The target was the large ribosomal subunit protein bL17, a component of the bacterial ribosome, in a version from the Terrabacteria group; the sequence used may be one domain of it.

Target sequence: MRHRVAGRKLGLPTNQRMPLLKNLVQAVIEHGAIETTAGRGRETQRMVEKIITGAREDTVHKRRLARRVLGGTARGEALIARLFNEVAPRYVDRPGGYTRLTKVGHRRGDAAMRVKLELVD

The site was a mostly helical surface with two characters. Arg17, Lys22, Arg46, Lys50, Arg64 and Arg68 made it strongly positive, with Glu43 as an acidic exception. Among them lay an oily patch that included Met18, Leu21, Met47, Ile51, Leu65 and Val69. His61 sat toward one edge.

The binder was a minibinder of 88 residues, built from helices joined by short loops.

Starting binder sequence: MEELREVIKQMLEAVKANDKAKLEELYEELDKVLDEVMKELGEEVENKEVLEAMDVYIMVYLNIEDFVEDEEYKKELIEALEKYFENN

The two are predicted to dock like this:
């Protein structure tokens, strides 16, 4: 069972994975934290940290990459501004580790492990 | 534009060969080529092929840690890379 990842559900179509992760990244940038399954938390963490690392350098290239993740809608443009002007500047002197994953337990029943993914202070 | 296609072609070959080290090198090369192409095209020009190459860049980053050991990650990478060429 080495191919089973807690947050990567068997049977989830590949074309649904990217939009789901983009939505989770958007929520982290907007709200500072999310609660999700452990596997989704890990994947979202990797994408959030990559986009923050890129956003520490404010160039046309980096903004366009962020737009591919955050979207070109009015909400997406607001999140891009928040990323570049508010979120990324917090971490300019940090070599990584802009987020923290913590276990928050299981939901009732045998649901997958849940985690909180949050921007660090 | 030919540099984008050449790098992405090599990425597809590296994924099919399970060559993570090569894919990591190509990932860094694609970032540089994207930066150069956008400077040449200008800040206000949106180019469909450049946007799709950015999607490839994101898909490689998302899957590079797992594609050698997980067939679903590898399949997703191959599909994204092949889709680039179907669209361009």
């Amino acid at each position: 069972m080495r191919h089973r990842v807690a947050g990567r559900k068997l049977g989830l179509p590949t074309n649904q994975r990217m939009p789901l992760l983009k939505n989770l990244v958007q929520a982290v940038i907007e709200h500072g934290a999310i609660e999700t399954t452990a596997g989704r938390g890990r994947e979202t963490q990797r994408m959030v940290e990559k986009i923050i690392t890129g956003a520490r350098e404010d160039t046309v290239h980096k903004r366009r990459l962020a737009r591919r993740v955050l979207g070109g809608t009015a909400r997406g443009e607001a999140l891009i501004a928040r990323l570049f002007n508010e979120v990324a500047p917090r971490y300019v002197d940090r070599p990584g580790g802009y987020t923290r994953l913590t276990k928050v337990g299981h939901r009732r029943g045998d649901a997958a492990m849940r985690v909180k993914l949050e921007l660090v202070d | 534009m030919e540099e984008l296609r050449e790098v992405i072609k090599q990425m597809l070959e590296a994924v099919k060969a399970n060559d993570k080290a090569k894919l990591e090198e190509l990932y860094e090369e694609l970032d540089k080529v994207l930066d150069e192409v956008m400077k040449e095209l200008g800040e206000e020009v949106e180019n469909k092929e450049v946007l799709e190459a950015m999607d490839v860049y994101i898909m490689v980053y998302l899957n590079i840690e797992d594609f050698v050991e997980d067939e679903e990650y590898k399949k997703e990478l191959i599909e994204a890379l092949e889709k680039y060429f179907e669209n361009n």

Its second helix reached Lys50 with Tyr27, and His61 with Asp31, Leu34 and Asp35. The loop after it ran along Arg64. The third helix supplied most of the contact: Met54, Ile58, Met59 and Leu62 covered oily residues, while Asp55 paired with Arg68. Asp66, in the next loop, paired with Arg46, and Glu76 on the fourth helix paired with Arg17.

Every structure and every effect on binding described here is computed, judged from how a structure prediction model rated the interface, and none was measured. Each candidate below was made from the working design, meaning the best one so far. Try to guess each result before reading on.

The first candidate carried the mutation V45A, in the loop between the second and third helices. Val45 made a hydrogen bond to the target's Arg64 through its backbone. Predicted binding was essentially unchanged, and the working design stayed as it was. Ala45 kept only a marginal contact with Arg64, while the binder's Glu65 now lay against Arg46. That new contact between opposite charges may have offset the loss.

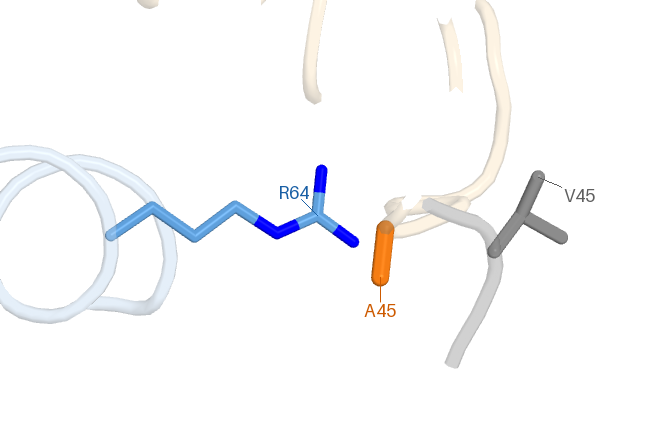
Binder mutation V45A beside the target's Arg64, with the old side chain in gray, the new one in orange and the target residue in blue. Only one of the repeated predictions is pictured each time, with dashes for its possible hydrogen bonds; the text counts only contacts that most of the models share.

The next candidate carried E69L, in the loop between the third and fourth helices. Glu69 had no lasting contact with the target, so the mutation exchanged a charged side chain for an oily one away from the main contacts. The candidate ranked level with the working design, which was kept. Leu69 found no lasting contact either, which probably explains why so large a change in chemistry mattered so little.

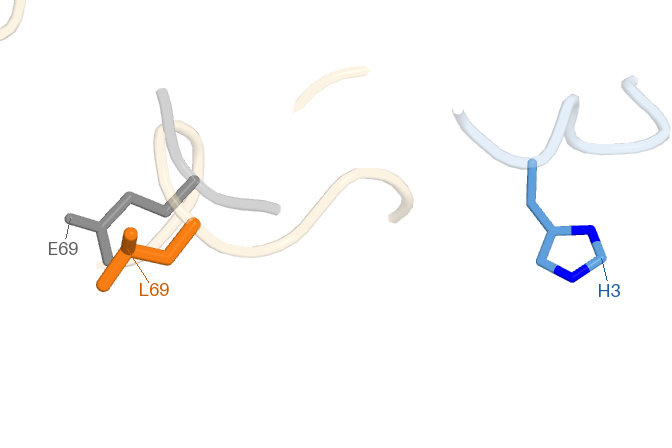
Binder mutation E69L, with the target's His3 drawn.

Two mutations came together in the following candidate: V45S in the loop and I58F in the third helix. Val45 made its backbone hydrogen bond to Arg64, and Ile58 packed against Met18. This candidate ranked higher, and became the new working design. Ser45 was left with hardly any contact with Arg64, but Phe58 reached Met47, Ile51, Leu65 and Val69. Tyr57 gained a hydrogen bond to Lys50, while some contacts from the second helix were lost, including Asp31's salt bridge with Lys62. A large aromatic ring suits an oily patch, so Phe58 may have helped, but the pair was tested as one and the gain can't be assigned to either mutation.

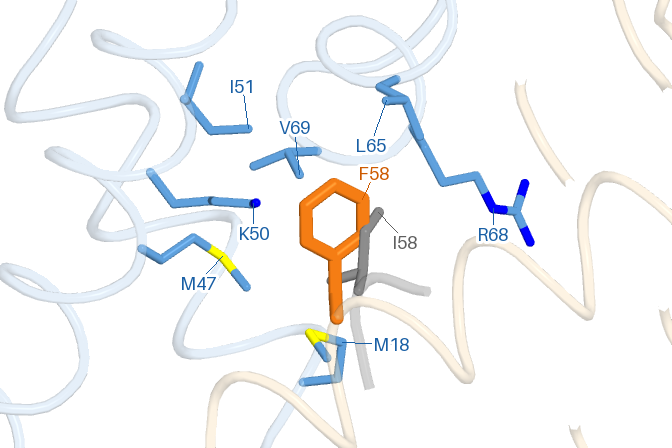
Binder mutation I58F, with the target's Met18, Met47, Lys50, Ile51, Leu65, Arg68 and Val69 drawn.

Next came L34A with E72A. Leu34, in the second helix, only grazed His61. Glu72, in the fourth helix, lay against the target's Lys9 and formed a salt bridge with it. Predicted affinity fell sharply, and the working design was retained. The model no longer gave a placement that could be trusted, so there are no new contacts to read. Alanine can't replace the charge pairing of Glu72, which may be part of the cause, but the share of each mutation is unknown.

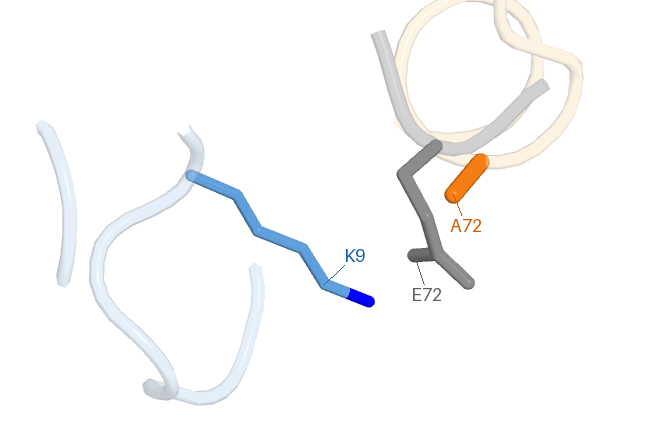
Binder mutation E72A, with the variant laid onto the earlier design's pose and the target's Lys9 drawn.

The candidate after that carried L62V, in the third helix. Leu62 packed against Met18, Leu21 and Met47, and its backbone bonded to Arg46. The mutation trimmed an oily side chain but kept it oily. It left predicted binding about where it was, and the working design didn't change. Val62 kept the backbone hydrogen bond and the contact with Met47, and now touched Glu43 in place of Met18 and Leu21. Keeping the oily character was probably enough here.

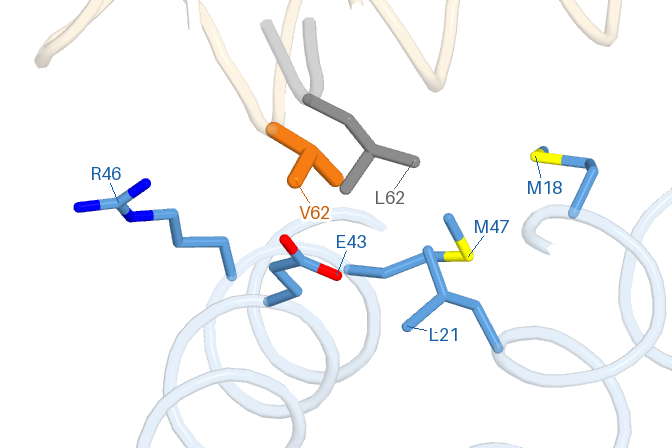
Binder mutation L62V, with the target's Met18, Leu21, Glu43, Arg46 and Met47 drawn.

Y57M changed another position on the third helix. Tyr57 packed against Lys50 and formed a hydrogen bond with it. The mutation was predicted to weaken binding, by a plain margin, so it was not carried forward. Met57 packed on Leu65 instead, and Phe58 picked up a contact with Arg68, but the link to Lys50 was gone. Methionine lacks tyrosine's hydroxyl group and aromatic ring, and losing them beside a lysine is a likely reason for the drop.

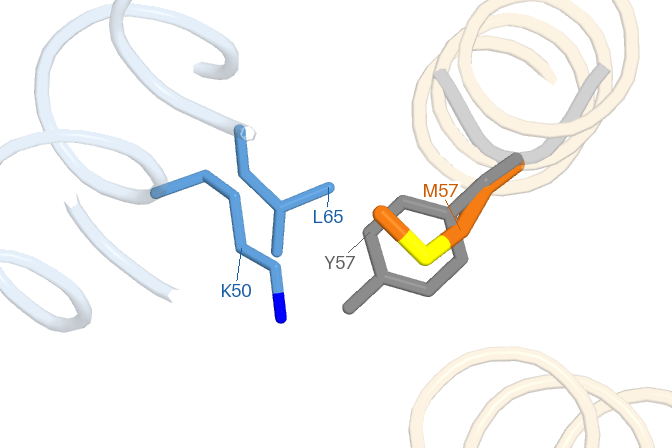
Binder mutation Y57M, with the target's Lys50 and Leu65 drawn.

The second helix was changed next, by D31S. In the working design Asp31 made only a slight contact with His61. The candidate ranked far lower, and the working design stood. Ser31 had no lasting contact with the target. Serine removes a negative charge near a positive surface, which may have hurt, but the listed contacts are too slight to account for a fall of this size.

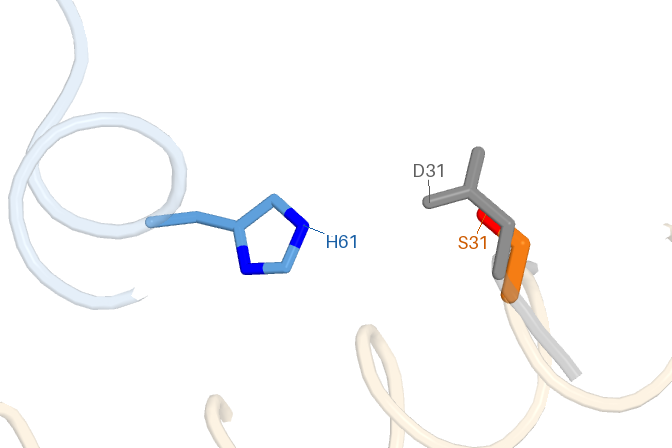
Binder mutation D31S, with the target's His61 drawn.

N63R placed a positive side chain near the end of the third helix. Asn63 had no lasting contact with the target. With Arg17 and Arg46 nearby, and Glu43 also within reach, the charges could have argued either way. Predicted binding improved, and N63R joined the working design. Arg63 formed a salt bridge with Glu43, although it also sat close to the like charges of Arg17 and Arg46, and Tyr61 lost its hydrogen bond to the backbone of Arg46. The new pairing with Glu43 probably outweighed these costs.

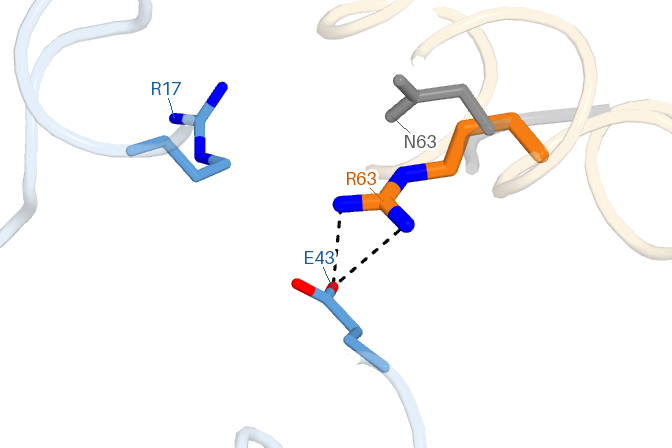
Binder mutation N63R, with the target's Arg17 and Glu43 drawn.

M38F fell near the end of the second helix. Met38 packed against Arg64 and bonded to it through its backbone. The mutation exchanged a flexible oily side chain for a bulky ring. It was predicted to weaken binding severely, and was dropped. The whole binder shifted: Phe38 packed on Val60, His61 and Arg64, while Tyr27 lost its hydrogen bond to Lys50 and both Leu51 and Met54 lost contacts. The larger ring may not have fitted without moving the binder, at the expense of contacts elsewhere.

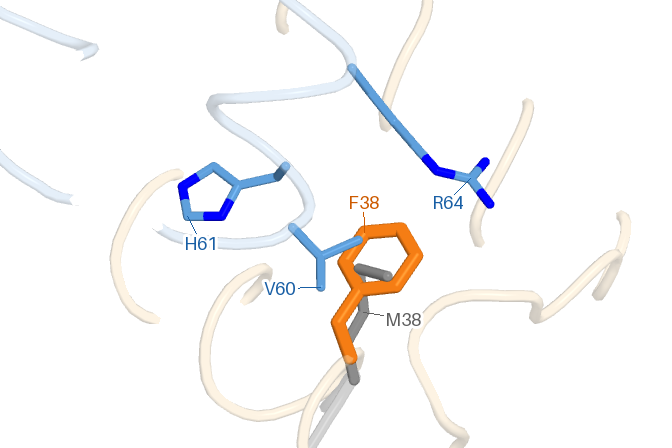
Binder mutation M38F, with the old binder laid onto the new pose and the target's Val60, His61 and Arg64 drawn.

Another pair followed: D35L in the second helix and L62Q in the third. Asp35 packed against His61. Leu62 packed on Met47 and held Arg46 through a backbone hydrogen bond. The result was a large fall in predicted affinity, and the working design was kept. No reliable placement came out, so the new contacts are unknown. Glutamine is polar where leucine met an oily residue, a plausible handicap, but D35L was present too and the two effects can't be separated.

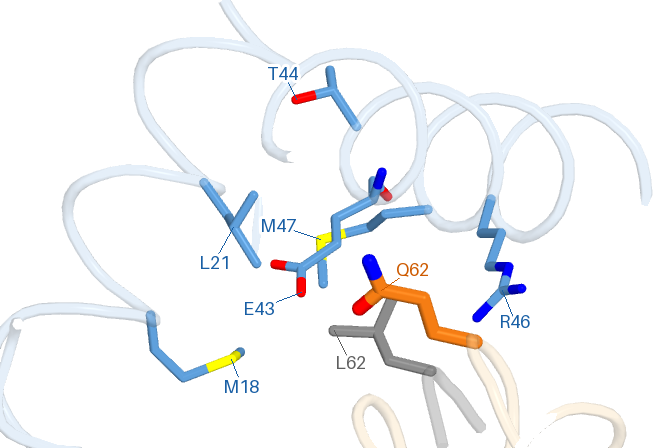
Binder mutation L62Q, with the variant laid onto the earlier design's pose and the target's Met18, Leu21, Glu43, Thr44, Arg46 and Met47 drawn.

S45V returned the loop position to the valine of the starting binder, this time with Phe58 and Arg63 in place. Ser45 had no lasting contact with the target. The candidate ranked far below the working design, which kept its serine. The model lost its confident placement of the binder. The contacts don't explain this. It does show that serine was strongly favored over valine in this later background, even though it touched almost nothing.

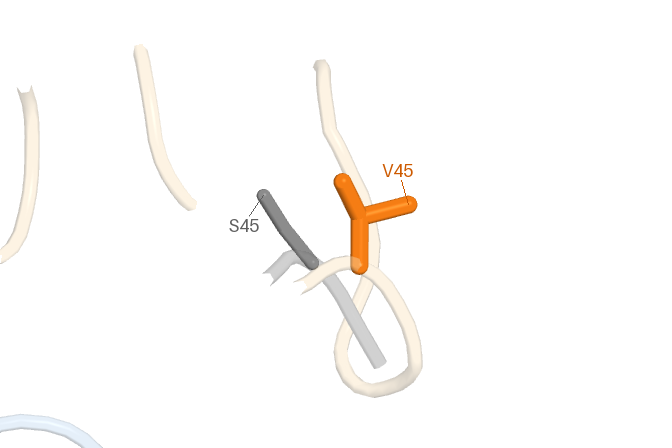
Binder mutation S45V, with the variant laid onto the earlier design's pose and no target residue close enough to be drawn.

D35E lengthened an acidic side chain on the second helix while keeping its charge. Asp35 packed against His61. Predicted affinity neither rose nor fell appreciably, and the working design was left alone. Glu35 packed against His61 as well. With the charge and the contact both preserved, a similar result is unsurprising.

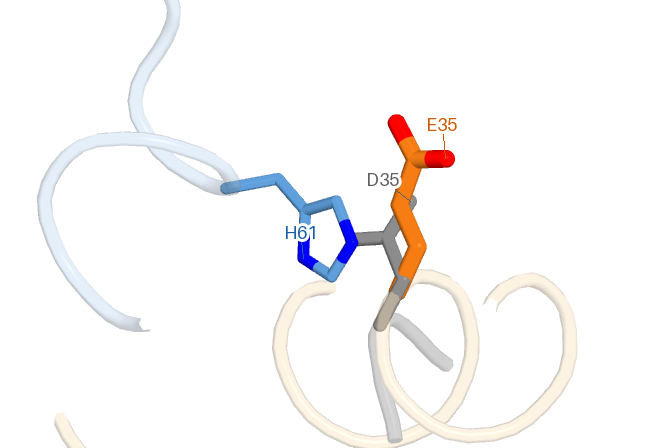
Binder mutation D35E, with the target's His61 drawn.

The next candidate joined G42R, in the loop, to F58P, in the third helix. Gly42 made a backbone hydrogen bond to Arg64, and Phe58 packed against Met47, Leu65 and Val69. Predicted binding was greatly reduced, and neither mutation was kept. Again there was no dependable pose. Proline tends to disrupt helices and has no aromatic ring, so F58P is a reasonable suspect, but G42R was never tested apart from it.

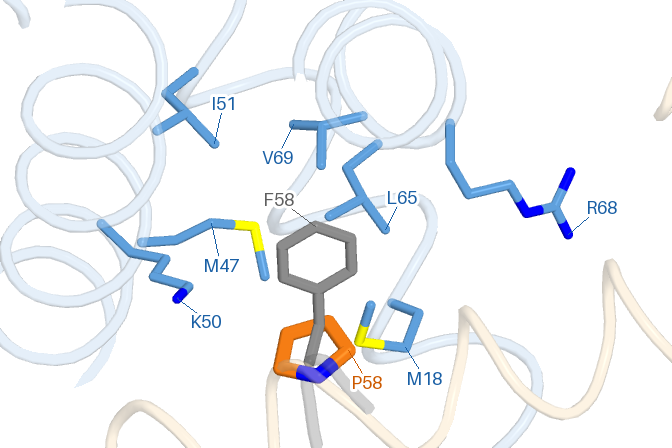
Binder mutation F58P, with the variant laid onto the earlier design's pose and the target's Met18, Met47, Lys50, Ile51, Leu65, Arg68 and Val69 drawn.

M59E replaced an oily side chain on the third helix with an acidic one. Met59 packed against Met18. The candidate ranked higher than the working design and took its place. Glu59 still packed on Met18, and it added a salt bridge with Arg17. Gaining a partner of opposite charge without giving up the older contact is the likely source of the improvement.

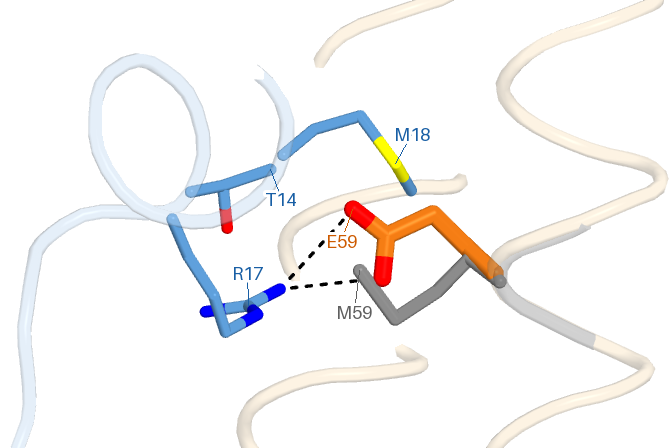
Binder mutation M59E, with the target's Thr14, Arg17 and Met18 drawn.

L34P returned to the second helix. Leu34 made only faint contact with His61 and Leu65. Predicted affinity dropped steeply, and the working design was unchanged. The binder took up a different pose, in which the backbone of Pro34 bonded to Arg17. Proline fits poorly within a helix, so the damage probably came through the binder's shape more than through the small contacts lost.

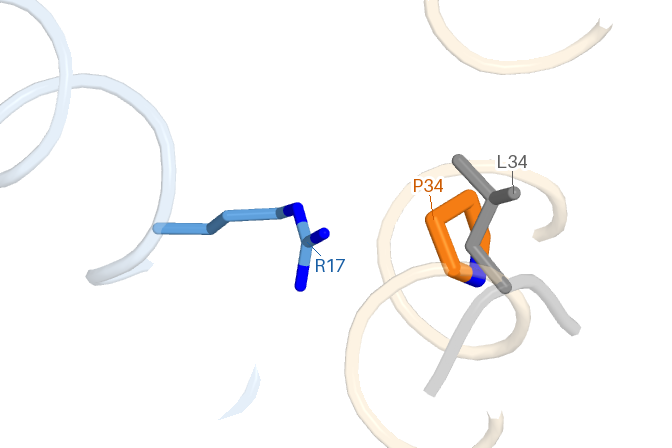
Binder mutation L34P, with the old binder laid onto the new pose and the target's Arg17 drawn.

D55N and E76D were then tried together. Asp55, on the third helix, formed salt bridges with Lys22 and Arg68. Glu76, on the fourth, packed against Arg17 but also lay near the like charge of Glu43. The pair was predicted to weaken binding by a wide margin, and the working design held. The model offered no trustworthy pose. Asparagine has no charge with which to hold Lys22 and Arg68, so D55N may have contributed, but the effect of E76D remains unresolved.

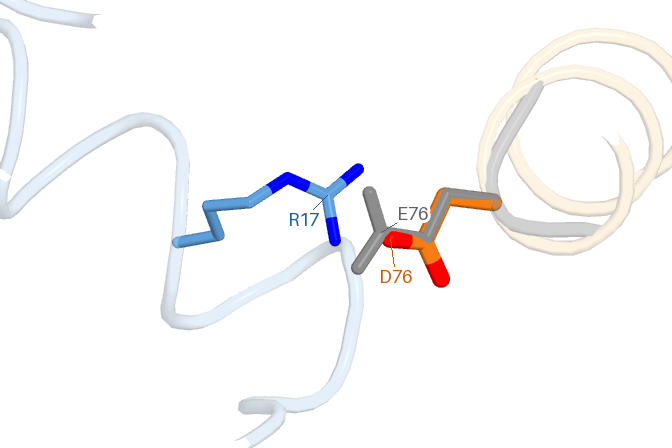
Binder mutation E76D, with the variant laid onto the earlier design's pose and the target's Arg17 drawn.

The overall best was therefore the working design that carried V45S, I58F, N63R and M59E. It ranked far higher than the starting binder, with a confidently predicted interface.

Final binder sequence: MEELREVIKQMLEAVKANDKAKLEELYEELDKVLDEVMKELGEESENKEVLEAMDVYFEVYLRIEDFVEDEEYKKELIEALEKYFENN

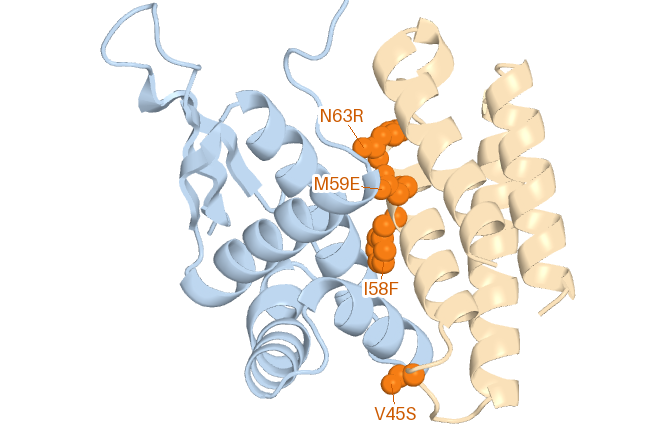
The whole final complex, with the target in pale blue, the binder in pale orange and the side chains that differ from the start as orange spheres.

For this target, the predictions favor a binder whose third helix lies over the oily patch while acidic side chains meet the positive residues around it. Position 58 appears to suit a large aromatic side chain, though I58F was tested only alongside V45S. Position 62 should stay oily: valine was tolerated, while glutamine failed in a pair. Position 57 favors tyrosine, which can both pack on Lys50 and bond to it.

Acidic side chains are favored at position 59, facing Arg17, and at position 31, near His61. At position 35 either acid served equally well. Asp55, facing Lys22 and Arg68, is best kept, although its only test included a second mutation. Asp66, paired with Arg46, was never varied. Arginine at position 63 is the instructive exception: it was favored when it could reach Glu43, but in the final model it showed only its closeness to Arg17, so its benefit is less certain.

Some positions matter beyond their visible contacts. Serine is favored at 45 in the later background, for reasons the contacts don't reveal. Leucine is the safer choice at 34, and methionine at 38. What to avoid is proline within the helices, a bulky ring at position 38, and the loss of acidic side chains that face the target's arginines, lysines and His61.